# Fitting a minibinder to a neurobeachin beta-propeller surface

The surface covered by the binder is a largely hydrophobic stretch of beta sheet, bordered by more polar loops, on a neurobeachin beta-propeller domain-containing protein from Obtectomera. Nothing was measured in the lab: the structures and the effects of all mutations were computed.

Target: MLDQRSRQLSLLVKTVSDIYVFGTADGPVLIHTTFGELLRSLEGGEGVAGPQQLALSREGVLVASYARGHLAAFTLNGRRLRRATHHDSFQCLALSRCGEYLVCGGDAGVVEVWRAFTLAPLYAFPPAGAPVTALALSHDQRFLLVGLENGTLVVFHIDFNRWHHEYQQRY

Starting binder: SKDFDVDDDDLEELLEELKKEIEKILPDDIESVDIKFVDKDGDSGVFEIESIFNKNSKNKTEVTKRLIPILKDFLDKNFSDKDN

Structure prediction before any mutation:
Amino acid sequence: MLDQRSRQLSLLVKTVSDIYVFGTADGPVLIHTTFGELLRSLEGGEGVAGPQQLALSREGVLVASYARGHLAAFTLNGRRLRRATHHDSFQCLALSRCGEYLVCGGDAGVVEVWRAFTLAPLYAFPPAGAPVTALALSHDQRFLLVGLENGTLVVFHIDFNRWHHEYQQRY
Amino acid sequence: SKDFDVDDDDLEELLEELKKEIEKILPDDIESVDIKFVDKDGDSGVFEIESIFNKNSKNKTEVTKRLIPILKDFLDKNFSDKDN
Repeated sequence: MLDQRSRQLSLLVKTVSDIYVFGTADGPVLIHTTFGELLRSLEGGEGVAGPQQLALSREGVLVASYARGHLAAFTLNGRRLRRATHHDSFQCLALSRCGEYLVCGGDAGVVEVWRAFTLAPLYAFPPAGAPVTALALSHDQRFLLVGLENGTLVVFHIDFNRWHHEYQQRY
Repeated sequence: SKDFDVDDDDLEELLEELKKEIEKILPDDIESVDIKFVDKDGDSGVFEIESIFNKNSKNKTEVTKRLIPILKDFLDKNFSDKDN
């Protein structure tokens, strides 16, 4: 039977090493050369369908989001750094330029900032009121643009360093 | 206090120009734009751009995606924190 709600996700990223990263409908995230040679197959976990979204930093941090709120972080050499679970299913991911911070936007309107390597949640914005369909950071990364399914665009102020500092003092 | 590093009167003028630019660029999809400010003490400041869609607009999600680069350019030009 075909899973009509499954999506094959693709993220085409050119790095200095000429690598492409693809999501598949049946689960693994694939890393290929530009010549089509498979380098690695990264599993999201047992019982986890294919990724809904991918984010890849220039520093080589890869994050995949899956159905039912699953997240997984990897290095490009295939090491799985962490897994996490959230009550919302994240359809949108954006990494900060340095790759340390991950912004997640979900079907329930959740907008949150996480540490990319540890998948630790740092900050939760007020719920956006509709499913999140797009995320972008301004050039100086002081603003987060959130596109919603209902046609509204919300702009939040970003302060990654303050939220990271506050997290460290609590935990 | 303001989440943006500009005078209140200048901000209102900038947002009106943004509204007009959006409505000129996307006239087939958007009848008008309403911009709201949400005051969040101690939290991230926000403003919202609410699009009032023309009756024949078929894909609000695509319009939002087209708005993002317009708003990004606006923020980068007018609110960049390059000197702080």

Residues numbered up to 84 belong to the binder, and those above 100 to the target. Initially, the binder's second strand paired with the target backbone at L153 and V155. Its second helix lay across F143, L145 and L153, reaching the loop that carries H139. Each trial mutated the incumbent, the best design up to that point.

## Trial 1: S44L/S51L/N84K

S44L/S51L/N84K left predicted binding about the same. In the loop before the binder's second strand, S44 had rested on F125, whereas leucine only grazed H157. L51 sat closer against G151 than serine had, but L71 lost contact with L153. Position 84 stayed clear of the target. Small gains and losses may have cancelled, and the starting design remained the incumbent.

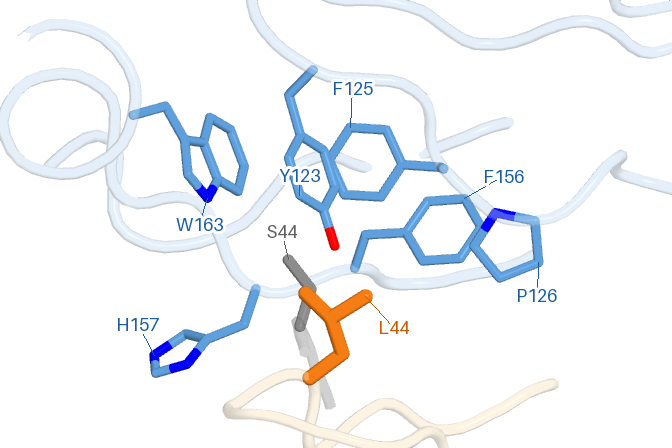
S44L near target Y123, F125, P126, F156 and H157, with the old side chain gray, the new one orange and target residues blue. Only one of the repeated predictions is pictured each time, with dashes for its possible hydrogen bonds; a bond that most other predictions lack is treated as absent in the text.

## Trial 2: F47L/I68V/K72E/S80E

F47L/I68V/K72E/S80E was predicted to bind far more weakly, with no reliable placement on the target. Previously, strand residue F47 had lain on V155, helix residues I68 and K72 had met L153 and S138, and S80 had brushed D140. Smaller hydrophobes may have loosened the packing while new glutamates disfavored the approach to D140, but these effects could not be separated.

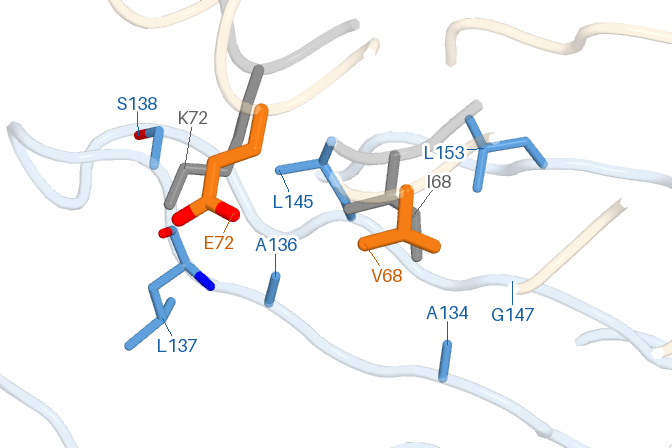
I68V and K72E beside target A136, S138, L145 and L153.

## Trial 3: D43W/V46I/F79K

The prediction for D43W/V46I/F79K was a strongly destabilized complex. Tryptophan replaced a hydrogen bond to Y123 with packing along Y123 through P126, and I46 added H157 to its strand contacts. At the end of the helix, K79 met D140 instead of covering F143, while nearby D81 lost its hydrogen bond to D140 and salt bridge to R142. Those losses may have mattered; extra packing elsewhere did not rescue the combination.

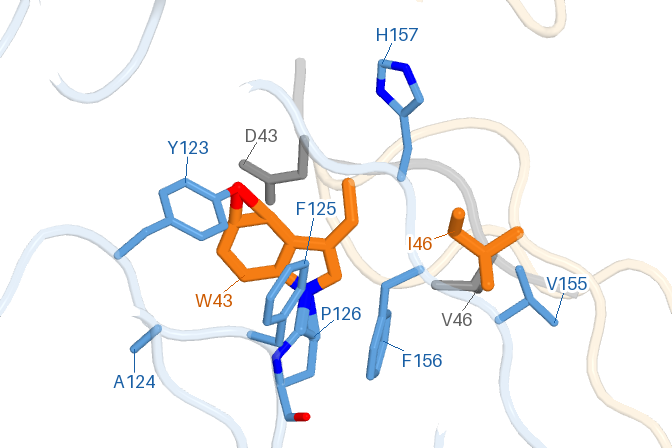
V46I and D43W with target Y123, F125, P126, F156 and H157.

## Trial 4: S44E/F53L/I68H/F79V

With S44E/F53L/I68H/F79V, predicted binding fell sharply and no dependable arrangement emerged. The original residues had contacted F125, G151, L153 and F143, respectively. Polar histidine would be an awkward substitute for isoleucine against a leucine, and removing both phenylalanines would reduce hydrophobic cover. Any of the changes could have contributed.

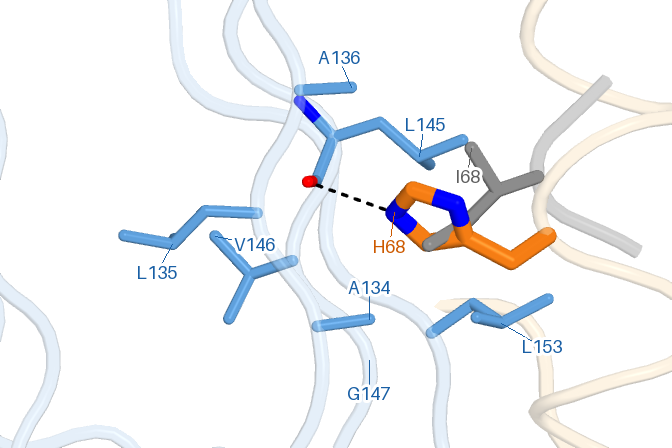
I68H among target A134, A136, L145 and L153.

## Trial 5: F4G/K40Y/F47Y/L67K

F4G/K40Y/F47Y/L67K was also predicted to bind much more weakly, leaving the binder's position uncertain. Glycine removed the ring that had covered F143, and lysine put a charge on the helix where L67 had skimmed L153. Both seem poorly suited to a nonpolar surface. The tyrosines replaced residues touching P126 and V155, and their own effects remained unknown.

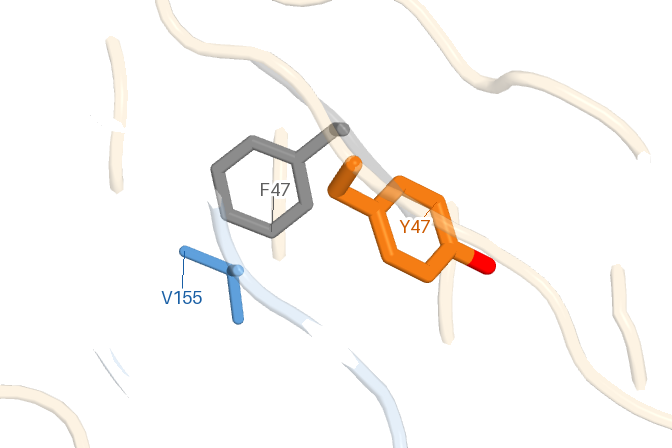
F47Y next to target V155.

## Trial 6: G42A/S44Y/I68F/L75I

G42A/S44Y/I68F/L75I had little effect on the predicted stability of the complex. F68 spread over A134 through A136 and L145 through G147, in place of isoleucine's contact with L153. Y44 reached P126 and F156 as well as F125, I75 traded L145 for V155, and position 42 stayed off the target. The helix evidently had room for a ring at 68, but broader contact brought no net benefit, and the D81 salt bridge disappeared.

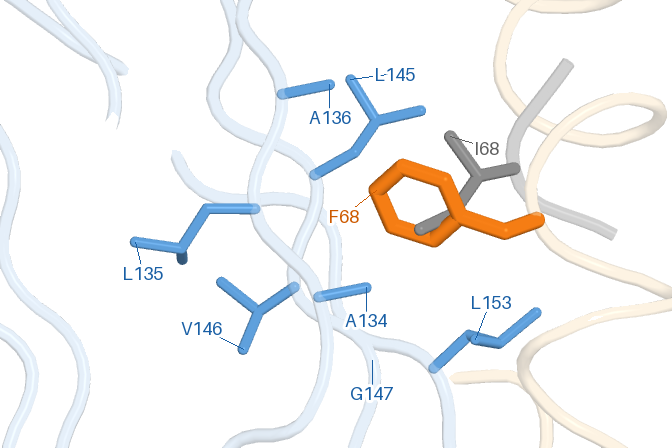
I68F against target A134, L135, A136, L145, V146 and G147.

## Trial 7: D3Y/S44P/T61K/T64I

D3Y/S44P/T61K/T64I was predicted to bind more tightly and became the incumbent. Near the binder's N terminus, Y3 packed against H157, which aspartate had only brushed. P44 kept F125, added Y123 and formed a backbone hydrogen bond with H157. Proline cannot donate such a bond, so its carbonyl presumably accepted it.

On the helix, K61 retained the T133 contact, while I64 extended from G147 to G151 and L153. The backbone of S51 also bonded to G151. Longer strand pairing and a nonpolar replacement for threonine offer a plausible explanation, although no single mutation could take the credit.

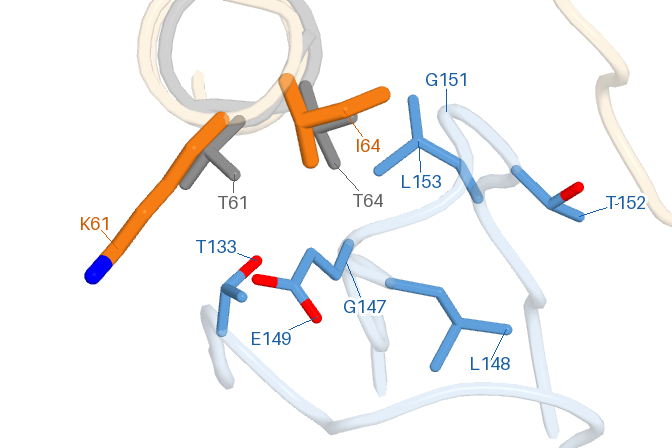
T64I and T61K near target T133, G147, G151 and L153.

## Trial 8: P44K/L75Y/D76T

P44K/L75Y/D76T was predicted to destabilize the new incumbent's complex severely, and the binder could not be placed with any certainty. P44 had sat against Y123 and F125, L75 against F143 and L145, and D76 had hydrogen-bonded to the H139 backbone. A looser loop, a crowded helix or loss of the aspartate could each have been responsible.

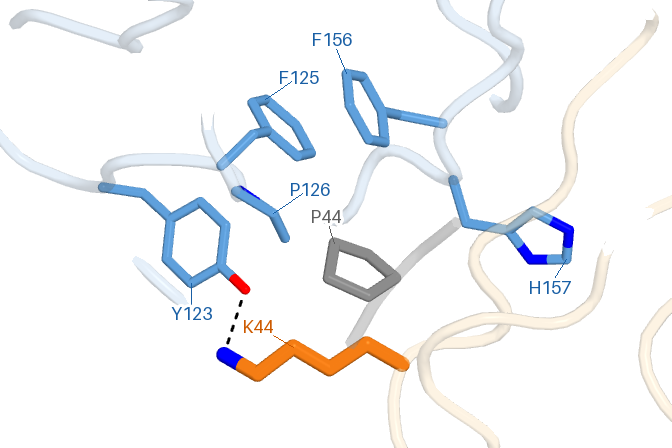
P44K near target Y123, F125, P126 and H157.

## Trial 9: F47D/K65E/F79E

Predicted binding was far weaker for F47D/K65E/F79E, and the binder shifted on the target. D47 kept neither the packing nor the backbone bond that F47 had made with V155, consistent with aspartate's poor fit to hydrophobic strands. E65 and E79 found hydrogen bonds to T133 and H139, but E79 lost its backbone bond to R142 and approached the like charge of D140. Y3 and F4 also came away from H157 and F143.

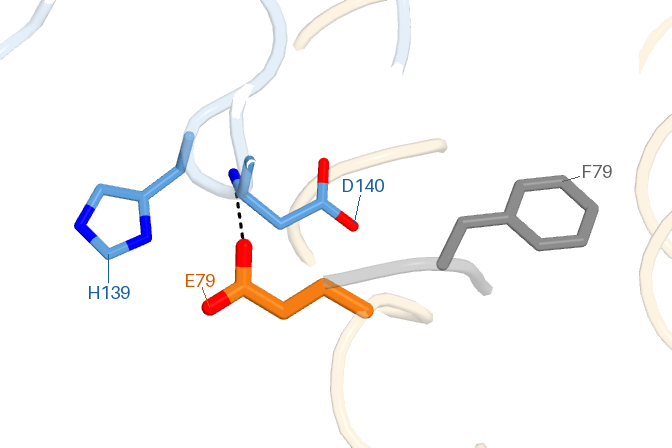
F79E beside target H139 and D140, with the old binder laid onto the new pose.

## Trial 10: P44A/F53K/L67Y/L71R

P44A/F53K/L67Y/L71R gave a much less stable predicted complex, with no trustworthy binding geometry. L71 had occupied the middle of the interface against L145, L153 and V155, where burying arginine would probably be costly. However, F53 on G151, L67 on L153 and P44 on the aromatic patch were replaced too, so that explanation remained an inference.

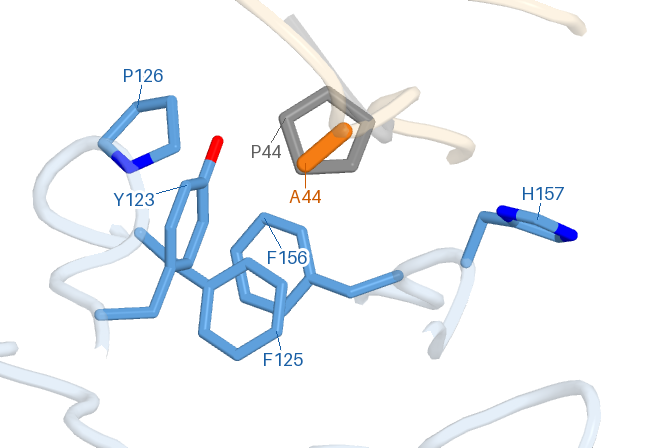
P44A alongside target Y123, F125, P126 and H157.

## Trial 11: G42D/E48R/K61Q

G42D/E48R/K61Q was predicted to bind about as tightly as the incumbent. R48 preserved the strand's contacts with T152 and V154 and reached the A128 backbone. Q61 added hydrogen bonds to T133 and the backbone of L148 and E149, while position 42 remained uninvolved. These bonds may simply have replaced bonds to water, or been offset by losing the S51 backbone pairing and the I68 contact with L153.

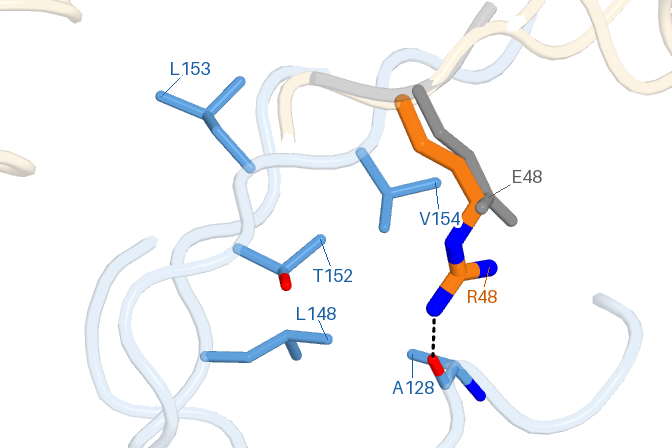
E48R with target A128, T152 and V154.

## Trial 12: F47L/E50N/K61M

No appreciable change in binding was predicted for F47L/E50N/K61M. Leucine preserved both the backbone bond and the packing at V155, so position 47 did not require a ring here. That makes F47L a less likely sole cause of the loss in trial 2, though the background differed. N50 turned a glancing contact with T152 into a hydrogen bond, and M61 rested on T133 as lysine had.

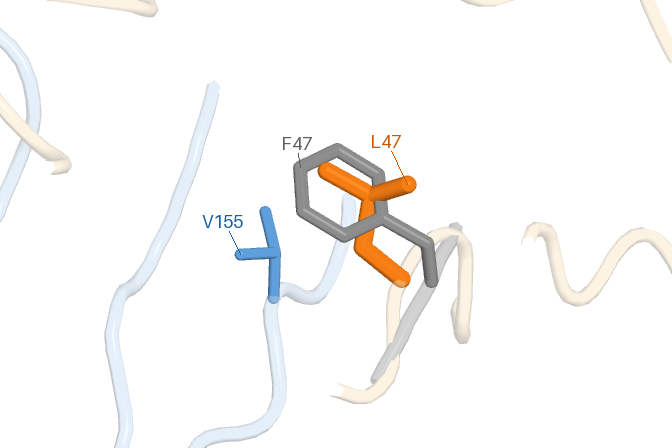
F47L against target V155.

## Trial 13: P44T/F47M/S80N/D81H

The predicted complex was about equally stable with P44T/F47M/S80N/D81H. T44 reproduced proline's packing and its backbone bond with H157, and M47 maintained the V155 interactions. In the binder's tail, N80 remained peripheral, while H81 exchanged the R142 salt bridge for hydrogen bonds to R142 and the D140 backbone. Neither the proline nor the salt bridge appeared indispensable.

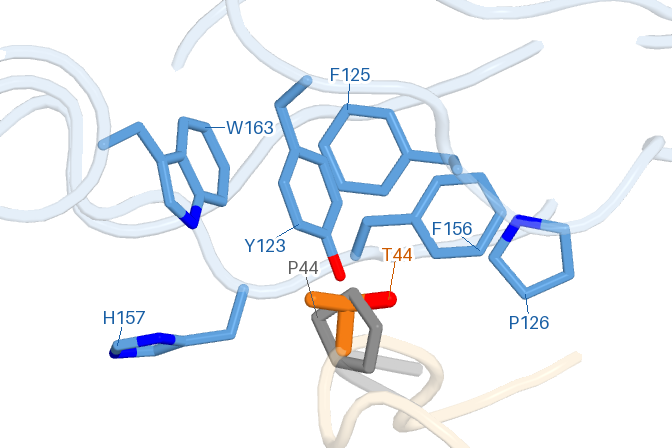
P44T near target Y123, F125, F156 and H157.

## Trial 14: F53V/I68L/D81Q

F53V/I68L/D81Q was predicted to bind more weakly. Valine failed to hold the G151 contact of F53. L68 kept A134 and gained A136 but left L145 and L153, while Q81 touched R142 without a salt bridge. The backbone bonds from 44 to H157 and 46 to V155 also vanished. Since trial 13 had tolerated losing the salt bridge, altered packing and frayed strand pairing seem likelier causes.

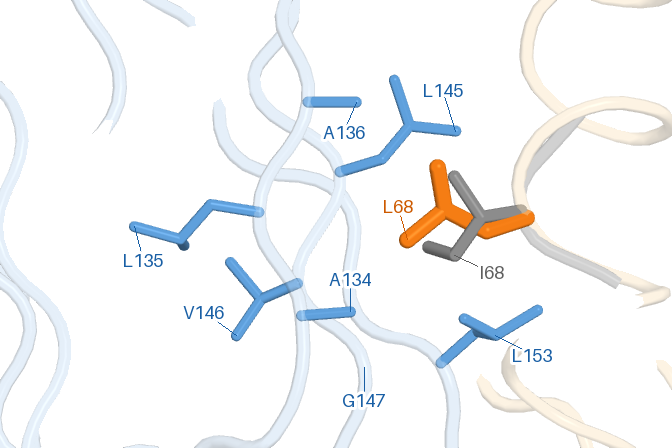
I68L among target A134, A136, L145 and L153.

## Trial 15: F47A/K60W/F79Y

A large drop in predicted binding followed F47A/K60W/F79Y, and no convincing docked structure was obtained. Alanine would cover much less of V155 than phenylalanine, leucine or methionine, making it a reasonable suspect. Yet tryptophan added bulk where K60 had skirted E149 and N150, and F79Y changed the helix end beside R142, so the cause was unresolved.

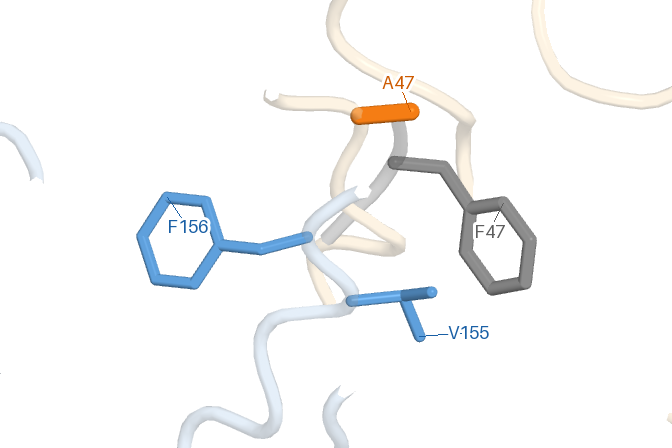
F47A near target V155 and F156, with the variant laid onto the earlier design's pose.

## Trial 16: G45V/I49V/S51I

G45V/I49V/S51I was predicted to stabilize the complex and replaced the incumbent. V45 packed against V154 and F156, where glycine had made only fleeting contact with the target strand. V49 and I51 retained their backbone bonds to L153 and G151, and both now packed on L153. Valine and isoleucine favor extended backbones, so the changes probably supported strand pairing while covering more nonpolar surface. Their separate contributions were not tested.

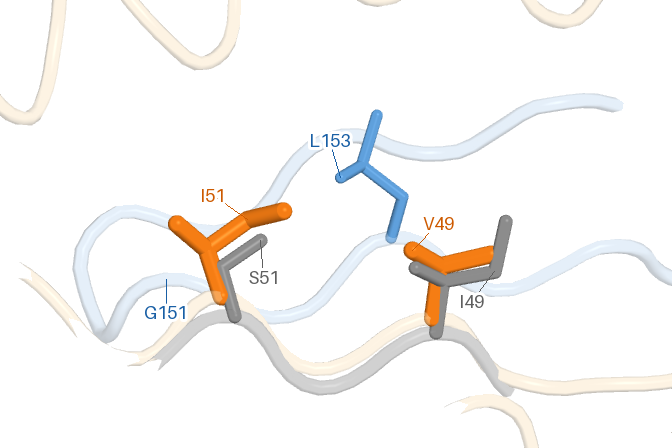
I49V and S51I against target G151 and L153.

## The resulting design

The best design combined trials 7 and 16, carrying D3Y/S44P/G45V/I49V/S51I/T61K/T64I. It was predicted to bind far more tightly than the starting binder, with a confidently modelled interface.

Final binder: SKYFDVDDDDLEELLEELKKEIEKILPDDIESVDIKFVDKDGDPVVFEVEIIFNKNSKNKKEVIKRLIPILKDFLDKNFSDKDN

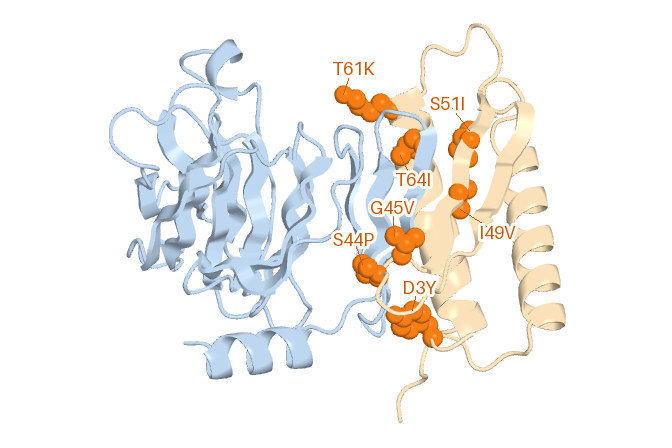
The whole final complex, with the target pale blue, the binder pale orange and side chains that differ from the start as orange spheres.

## What this target wants

The predictions favor a binder strand paired along the target backbone from G151 to H157. Valine or isoleucine suited binder positions 45, 46, 49 and 51, and position 47 accepted phenylalanine, leucine or methionine over V155. Proline or threonine at 44 supported the end of that pairing.

They also favor a hydrophobic helix face, here I64, L67, I68, L71 and L75, over target F143, L145, L153 and V155. Binder Y3 and F4 added aromatic cover at F143, and D76 bonded to the H139 backbone. Peripheral positions 48, 50, 61 and 81 tolerated substitutions, but extra hydrogen bonds there brought no net predicted gain.

The changes to avoid are charges on the hydrophobic face, a very small side chain at 47 and additional acidic side chains near target D140. Binder F53 and F79 are worth retaining, since every variant replacing either was predicted to bind more weakly. All of these cautions come from combined mutations, so they apply more firmly to the overall pattern than to any one residue.